User: The target is an HTH marR-type domain-containing protein: MPQNDPHLFGRQLFHVSRAWRAELDRRLSHLGLSQARWQVLLTLARMKDQHPTQRELAQSVSVEGPTLARLLDGLEAQKLVRRVAVSEDRRAKRIMLTAAAGPLIEKIQAIADELREELLAGIDDSAIDICQQVHQKVLANLEKRGQ

The starting binder is an antibody Fv: VH: DVQLQESGPSLVKPSQTLSLTCSVTGDSNSRHSRSWIRKFPGNRLEYMGYVKYDGSAYYNPSLKSRISITRDTSKNQYYLDLNSVTTEDTATYYCANGAMEYWGQGTLVTVSA VL: DIVLTQSPATLSVTPGNSVSLSCRASQSIGNTLHWYQQKSHESPRLLIKYTDTLESGIPSRFRGRGRGTRFRLSINSVETEDFGMYFCQQRYDPPKTFGGGTKLEIK

Structure prediction before any mutation:
């Protein structure tokens, strides 16, 4: 019998994710940002050419709308993001990074990249690719449930 | 185990281009960035720059347009070119991974007429 | 550029005693301070990252602390293998600058 228990897969995924985020948060502590806020900033940086709505952004960071709205209020107060109306539809606001966020985003990305390289050291590219495919499939299965 | 090894000439004349190769073995993960660092006589260390696996690079402004760092992913090799060298470029040159956890043995390059 | 000033330049110690090495930054760098050891004829070796996180394989007698502009590397009960140069490095802003080093030598 294989020693791989599907029950352990989910538990390990949760543990790895929490440990990874905790270490990144520790490395980013000098920036004065909460974990929730730097996660939003990194996600926006990845999506900058898409100009996401609040709903699209909430889905991408996996938080509820009211939670994201409060995070965006804080980031907007820091002048790191802004809400921009699209044409005449005032309810269809898009979330954009400001120019002032640029240097901060670069620092966050550099630290995140270094941590990723440290944590993935010694793991074959093919193993990483397979792991990403598994994660993508699990997320797709979760989306089907949400329909 | 990951090993990095610098190779290239040990003597270069002023005004020439210093060209070094970093060969990486024991690492089946090609998605790492690579850094170049040099140590001058008198124990001063200088970070020179890095190249990411996608080919984008950062260079120390002190080296400005004289420096180029490139990579060949198929060979798992990384390259340093430093143009228009002077005797002040005499140093031991190291390659390292982006987090500078793994360093090569270093190669001494002397710039002399 | 962020300047890192290490002191003392040379520190003489009898094996078995403890030491503390200083690194001062010209501006606040949060916790982005790393420590390296370089023995004669060897490459630099990362000891501590982000002020206080020991790198894998580094003995627990090494300890880092600090924040902002003032950082220290402590070595409890120095062993003969610990003699050499010690450098601090900041990774707060490019270029990633190094300190001038502290030479730890046998008394």
């Amino acid at each position: 019998m294989p020693q791989n228990d599907p029950h352990l897969f989910g538990r390990q995924l949760f543990h790895v994710s929490r440990a990874w985020r905790a270490e990144l948060d520790r490395r980013l502590s000098h920036l004065g940002l909460s974990q929730a806020r730097w996660q939003v900033l990194l996600t926006l940086a990845r999506m900058k050419d898409q100009h996401p709505t609040q709903r699209e952004l909430a889905q991408s960071v996996s938080v509820e709308g009211p939670t994201l709205a409060r995070l965006l209020d804080g980031l907007e107060a820091q002048k790191l993001v802004r809400r921009v109306a699209v044409s005449e539809d005032r309810r269809a606001k898009r979330i954009m990074l400001t120019a002032a966020a640029g240097p901060l985003i670069e620092k966050i990305q550099a630290i995140a990249d270094e941590l990723r390289e440290e944590l993935l050291a010694g793991i074959d590219d093919s193993a990483i690719d397979i792991c990403q495919q598994v994660h993508q499939k699990v997320l797709a299965n979760l989306e089907k449930r949400g329909q | 185990d990951v090993q990095l090894q610098e190779s290239g000439p040990s003597l270069v004349k002023p005004s020439q281009t210093l060209s070094l190769t970093c060969s990486v073995t024991g690492d089946s993960n090609s998605r790492h960035s690579r850094s170049w660092i040099r140590k001058f006589p008198g124990n001063r260390l200088e970070y020179m720059g890095y190249v990411k696996y996608d080919g984008s690079a950062y260079y120390n402004p002190s080296l400005k347009s004289r420096i180029s760092i490139t990579r060949d992913t198929s060979k798992n090799q990384y390259y340093l070119d430093l143009n228009s060298v002077t005797t002040e470029d005499t140093a031991t040159y190291y390659c390292a991974n982006g987090a500078m956890e793994y360093w090569g043995q270093g190669t001494l390059v002397t710039v002399s007429a | 550029d962020i300047v890192l000033t290490q002191s003392p330049a040379t520190l003489s110690v009898t094996p078995g005693n403890s030491v503390s090495l200083s690194c001062r930054a010209s501006q606040s760098i949060g916790n982005t301070l790393h420590w390296y050891q370089q023995k004669s004829h060897e490459s630099p070796r990362l000891l501590i990252k982000y002020t206080d996180t020991l790198e894998s394989g580094i003995p627990s007698r090494f300890r880092g602390r600090g924040r902002g502009t003032r950082f220290r590397l402590s070595i409890n009960s120095v062993e003969t293998e610990d003699f050499g140069m010690y450098f601090c490095q900041q990774r707060y802003d490019p270029p990633k600058t190094f300190g001038g080093g502290t030479k730890l030598e046998i008394k």

How does it sit on the target?

Advisor: It lies against a helical, largely acidic surface. All structures and binding effects here are computed predictions, not experimental findings. Numbering is sequential along each chain; binder residues carry VH or VL, and the rest are the target's.

VH K52 forms a salt bridge with D113, VH R31 with D129, and both VL R91 and VL K96 with E114. VH S33 hydrogen-bonds to E117, VL D93 pairs with K107, and VL Y92 rests against H30.

User: VH G98, in CDR-H3, only grazes E114 and E117. Tell me what VH G98L does to affinity.

Advisor: It raises predicted affinity, and this mutant becomes the running best. The leucine lies against D113, E114 and E117, though a few contacts fade elsewhere. Even acidic side chains have nonpolar stems, and leucine probably fills space beside them that glycine leaves empty.

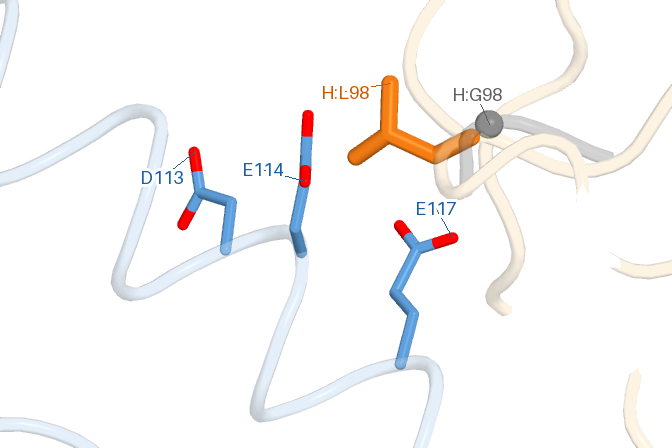
VH G98L beside D113, E114 and E117, with the old residue gray, the new one orange and target residues blue. Dashes in these pictures mark polar contacts in a single prediction; the text goes by what most predictions agree on, which may be fewer bonds.

User: VH N29 hydrogen-bonds to the I123 backbone, and VH L98 covers that acidic patch. Does VH N29S + VH L98D improve complementarity?

Advisor: No, predicted binding worsens. The serine bonds to D125, while the aspartate sits close to E114 and E117, and VL K96 loses its salt bridge. Charge repulsion is the likely cause, although the two changes are not separated.

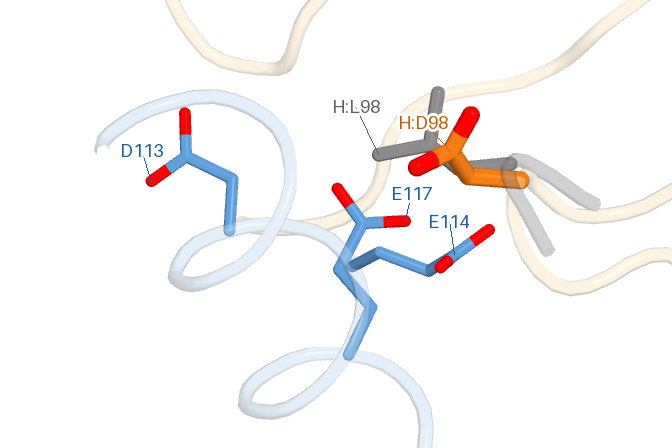
VH L98D with D113, E114 and E117.

User: VH S30, in CDR-H1, bonds to D125 through backbone and side chain. If you tried VH S30T, what would you anticipate?

Advisor: Essentially no change in predicted binding, so serine stays. Threonine keeps both hydrogen bonds, and its extra methyl group seems to add little.

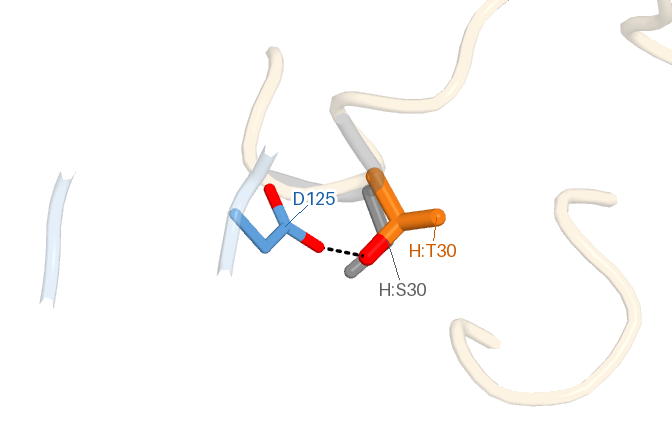
VH S30T next to D125.

User: VH S33 holds E117 through both backbone and hydroxyl. Tell me what VH S33G does to affinity.

Advisor: It leaves computed affinity about the same. Glycine hardly reaches E117, but the VH L98 backbone picks up a hydrogen bond to it, which may offset the loss.

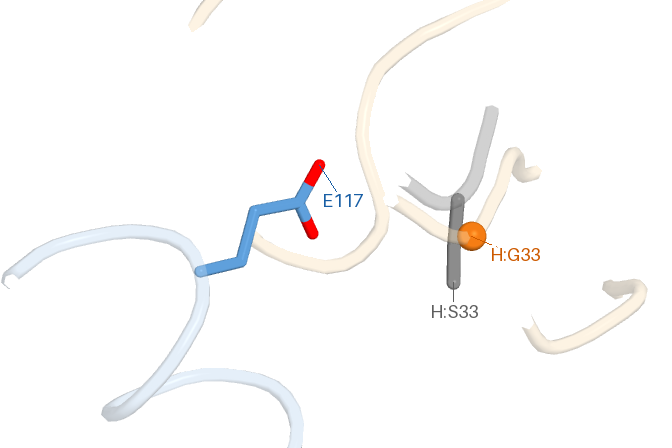
VH S33G next to E117.

User: In the running best, VH H32 only brushes E117 and A121. Does VH H32Y improve the fit?

Advisor: No, modelled binding is essentially unchanged. Tyrosine settles against both and bonds to the backbones of L120 and A121. The contacts don't explain why this brings no gain.

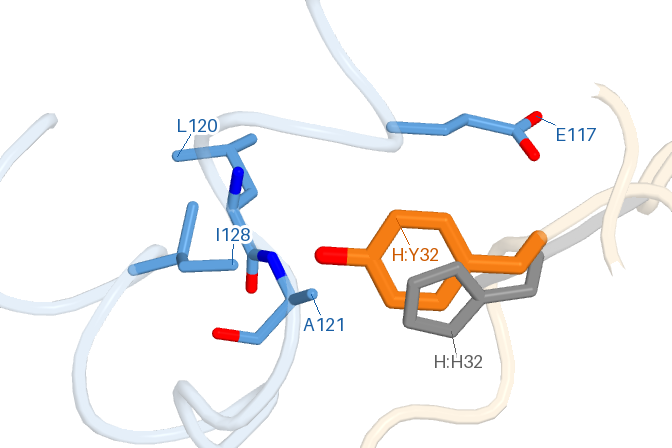
VH H32Y among E117, L120, A121 and I128.

User: VH S30 bonds to D125, and VL Y92, in CDR-L3, leans on H30. What would you anticipate from VH S30Y + VL Y92Q?

Advisor: About the same predicted binding. The backbone bond to D125 survives, and glutamine still lies against H30, suggesting that neither contact needs the original side chain.

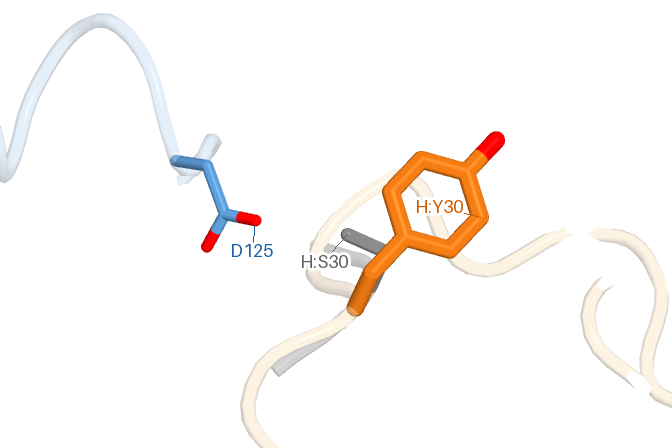
VH S30Y beside D125.

User: VH S28 touches and hydrogen-bonds to D124, while VL T32, in CDR-L1, meets H30. Tell me what VH S28G + VL T32G does to affinity.

Advisor: Expected affinity holds roughly level. VH G28 makes a backbone-to-backbone bond with D125, and VL G32 has no lasting contact. Both original side chains look dispensable.

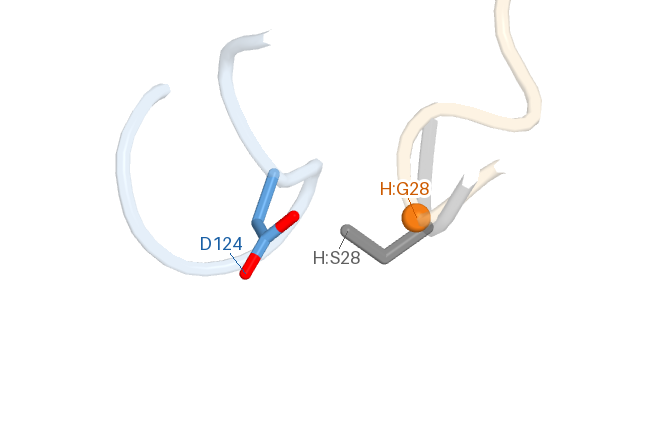
VH S28G near D124.

User: VH Y53, in CDR-H2, skims R116, and VL K96 pairs with E114. Does VH Y53W + VL K96L improve complementarity?

Advisor: No, predicted binding worsens. Neither new residue keeps hold of the target. Losing the salt bridge on so acidic a surface is a plausible cause, but the tryptophan may share the blame.

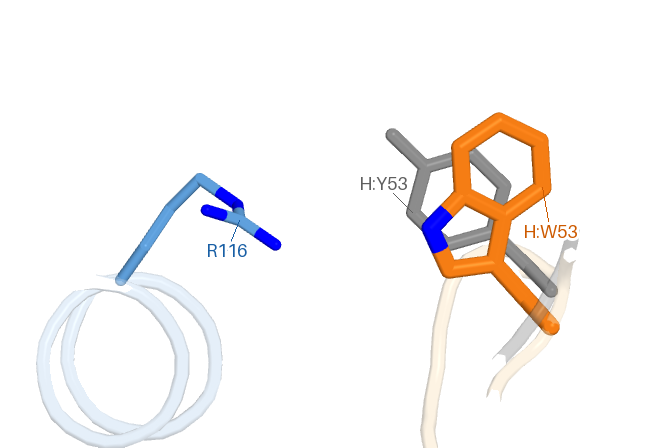
VH Y53W with R116.

User: VH L98 rests on D113, E114 and E117. If you tried VH L98R, what would you expect?

Advisor: Essentially no change in computed binding, so leucine stays. Arginine lies along E114 and E117 and forms a salt bridge with E117. Its long stem probably stands in for leucine, with no net benefit from the charge.

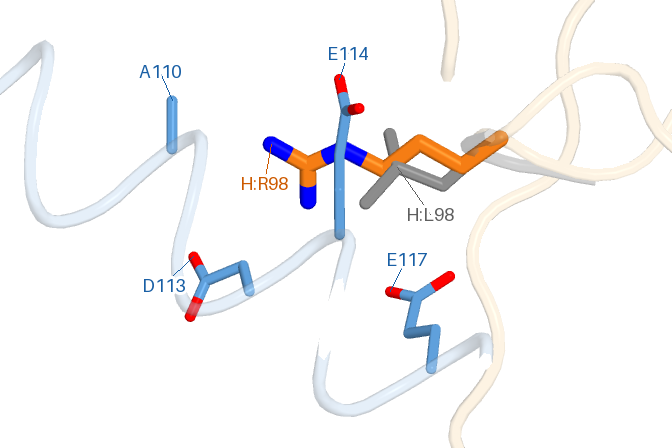
VH L98R among A110, D113, E114 and E117.

User: With that leucine on the acidic patch and VL Y50, in CDR-L2, against R27, tell me what VH L98P + VL Y50F does to affinity.

Advisor: It lowers predicted affinity. The placement of this mutant is too uncertain to read contacts from. Proline restricts the backbone and might distort CDR-H3, but an effect of the missing tyrosine hydroxyl cannot be excluded.

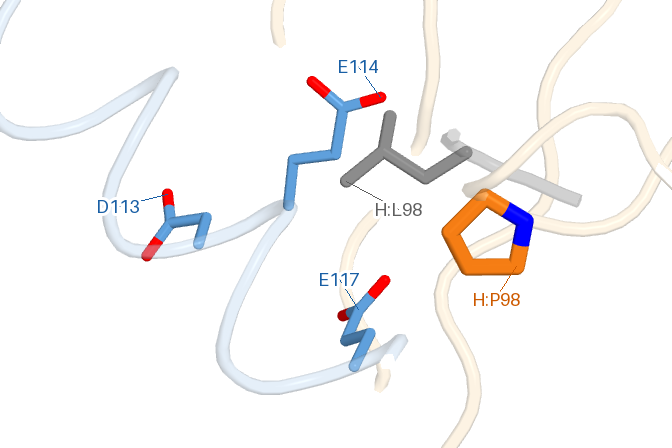
VH L98P with D113, E114 and E117.

User: VH S33 bonds to E117, and VL T32 touches H30. What would you anticipate from VH S33A + VL T32S?

Advisor: A large predicted improvement, and both changes join VH G98L in the running best. Alanine keeps the backbone bond to E117, while the serine makes no stable contact. The binder shifts: VH Y50 now meets and hydrogen-bonds to D113, and VH A99 and VH E101 leave E118.

The new tyrosine contact and relief of repulsion between the glutamates may explain the gain. Neither change is seen alone, so neither can take the credit.

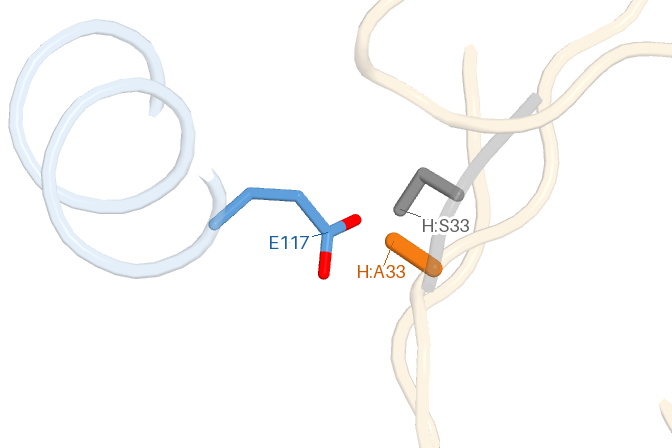
VH S33A beside E117.

User: VH S56, in CDR-H2, and VH A99, in CDR-H3, now have no consistent target contact. Does VH S56Y + VH A99L improve complementarity?

Advisor: Yes, predicted binding improves, making this the running best. Tyrosine reaches Q109, and leucine lies across E114, E117 and E118, although VL R91 loses its salt bridge to E114. The larger side chains probably help by covering more of the helix, with their separate shares unknown.

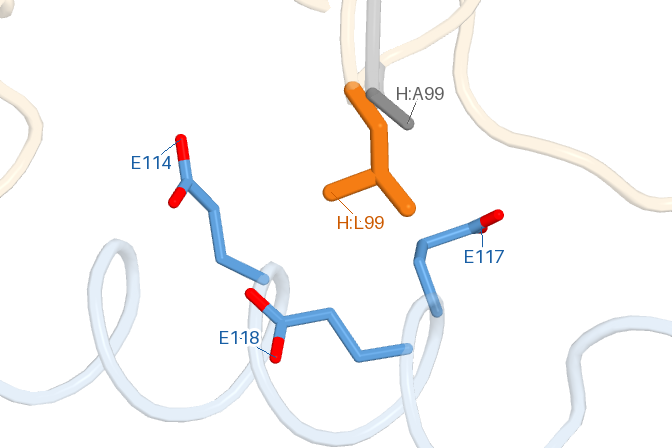
VH A99L with E114, E117 and E118.

User: VH Y50 sits against A110 and D113, bonding to the latter, and VL P94 nestles against K107, A110 and I111. Tell me what VH Y50N + VL P94T does to affinity.

Advisor: It lowers modelled affinity. Asparagine falls out of contact, threonine trades proline's packing for hydrogen bonds to K107, and VH Y58 leaves A110. VL R91 gains salt bridges, but the added polar contacts apparently cannot replace the close fit around A110.

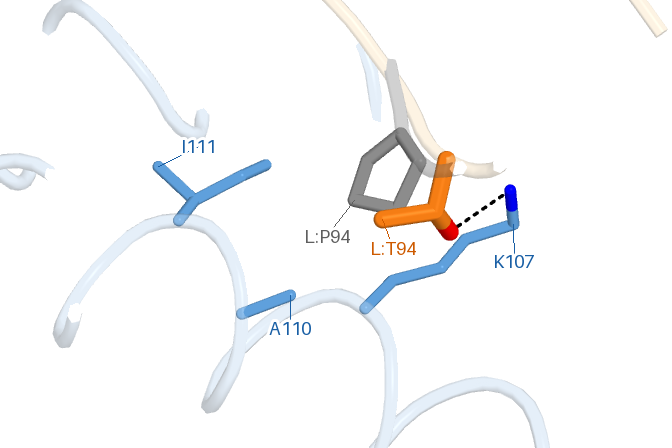
VL P94T beside K107, A110 and I111.

User: VH Y56 touches Q109, while VL Y50 bonds to R27 and E118 and leans on E118. Does VH Y56N + VL Y50A improve the fit?

Advisor: No, predicted binding is about unchanged, and the tyrosines stay. Both replacements lose touch with the target, while VL R91 regains its bridge to E114. Either that compensates, or these rings contribute little.

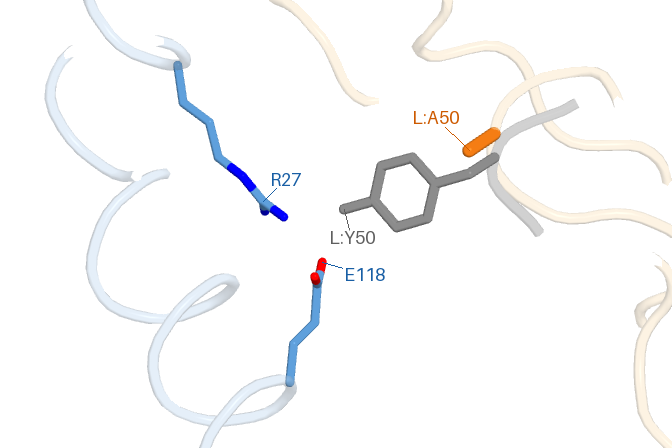
VL Y50A with R27 and E118.

User: VH Y50 and VL P94 both contact A110 and its neighbours. If you tried VH Y50L + VL P94H, what would you anticipate?

Advisor: A predicted decline. Leucine finds no steady partner, and histidine contacts E106, K107 and A110 but not I111. As with the asparagine and threonine pair, losing the tyrosine's contacts, the proline's fit or both probably matters.

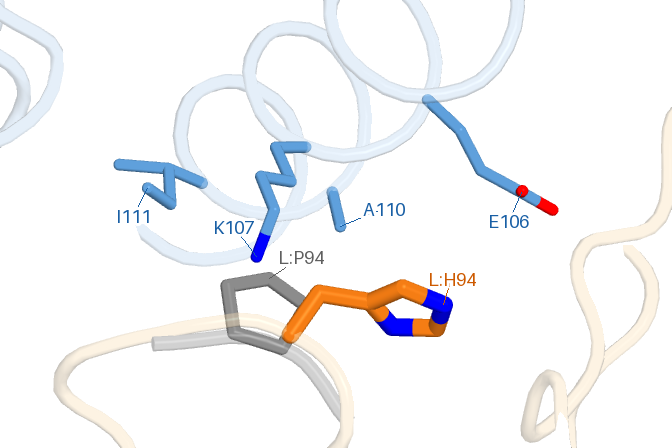
VL P94H among E106, K107, A110 and I111.

User: VH L98 and VH L99 together cover D113, E114, E117 and E118. Tell me what VH L98G + VH L99A does to affinity.

Advisor: It lowers predicted affinity sharply. The small residues only skim the helix, the binder shifts, and VH Y50 loses A110 and D113. The leucines appear to supply packing and also to steady the position that other contacts depend on.

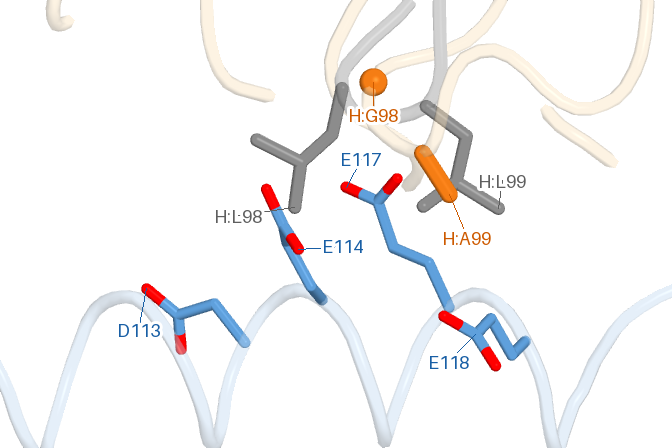
VH L98G + VH L99A with D113, E114, E117 and E118.

User: In the running best, VH S30 scarcely meets D125. Does VH S30A improve complementarity?

Advisor: No, computed binding stays about the same, and serine is kept. Alanine bonds to D125 through its backbone, as threonine and tyrosine do here, so the side chain seems to matter little.

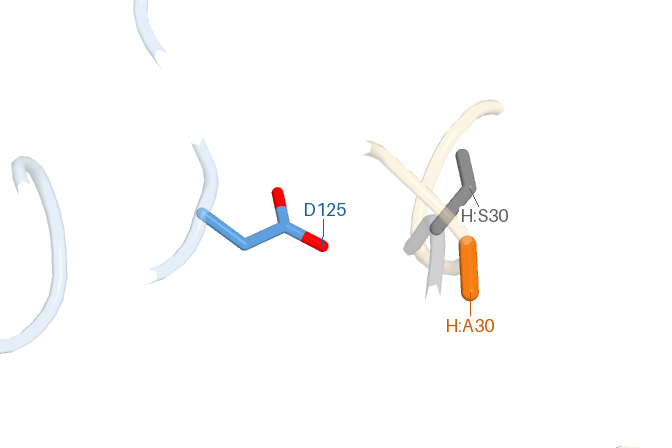
VH S30A next to D125.

User: Which design is best overall?

Advisor: The one carrying VH S33A + VH S56Y + VH G98L + VH A99L + VL T32S. It is predicted to bind far better than the start, with a confidently modelled interface.

Its sequence is: VH: DVQLQESGPSLVKPSQTLSLTCSVTGDSNSRHARSWIRKFPGNRLEYMGYVKYDGYAYYNPSLKSRISITRDTSKNQYYLDLNSVTTEDTATYYCANLLMEYWGQGTLVTVSA VL: DIVLTQSPATLSVTPGNSVSLSCRASQSIGNSLHWYQQKSHESPRLLIKYTDTLESGIPSRFRGRGRGTRFRLSINSVETEDFGMYFCQQRYDPPKTFGGGTKLEIK

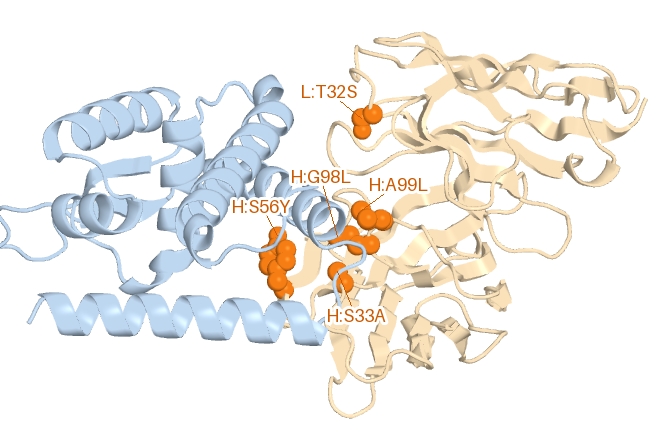
The final complex, with the target pale blue, the binder pale orange and side chains that differ from the start as orange spheres.

User: What does this target want from a binder?

Advisor: The predictions favor close packing along the helix from E106 to E118, despite its many charges. At the centre, they favor substantial side chains at VH 98 and VH 99: leucine suits both, and arginine is tolerated at VH 98. Around A110, they favor keeping the aromatic VH Y50 together with the compact VL P94. Small residues at VH 33 and VL 32, alanine and serine, are favored as a pair, with the alanine's backbone bonded to E117.

Complementary charges surround this core in the model: VH K52 with D113, VL K96 with E114, VH R31 with D129 and VL D93 with K107. VH 30 accepts varied side chains, and extra contacts at VH 32 bring no predicted gain.

The predictions argue most strongly against shrinking both CDR-H3 leucines. On the evidence of paired changes, they also disfavor aspartate or proline at VH 98, giving up the positive charge at VL 96, and replacing VH Y50 along with VL P94.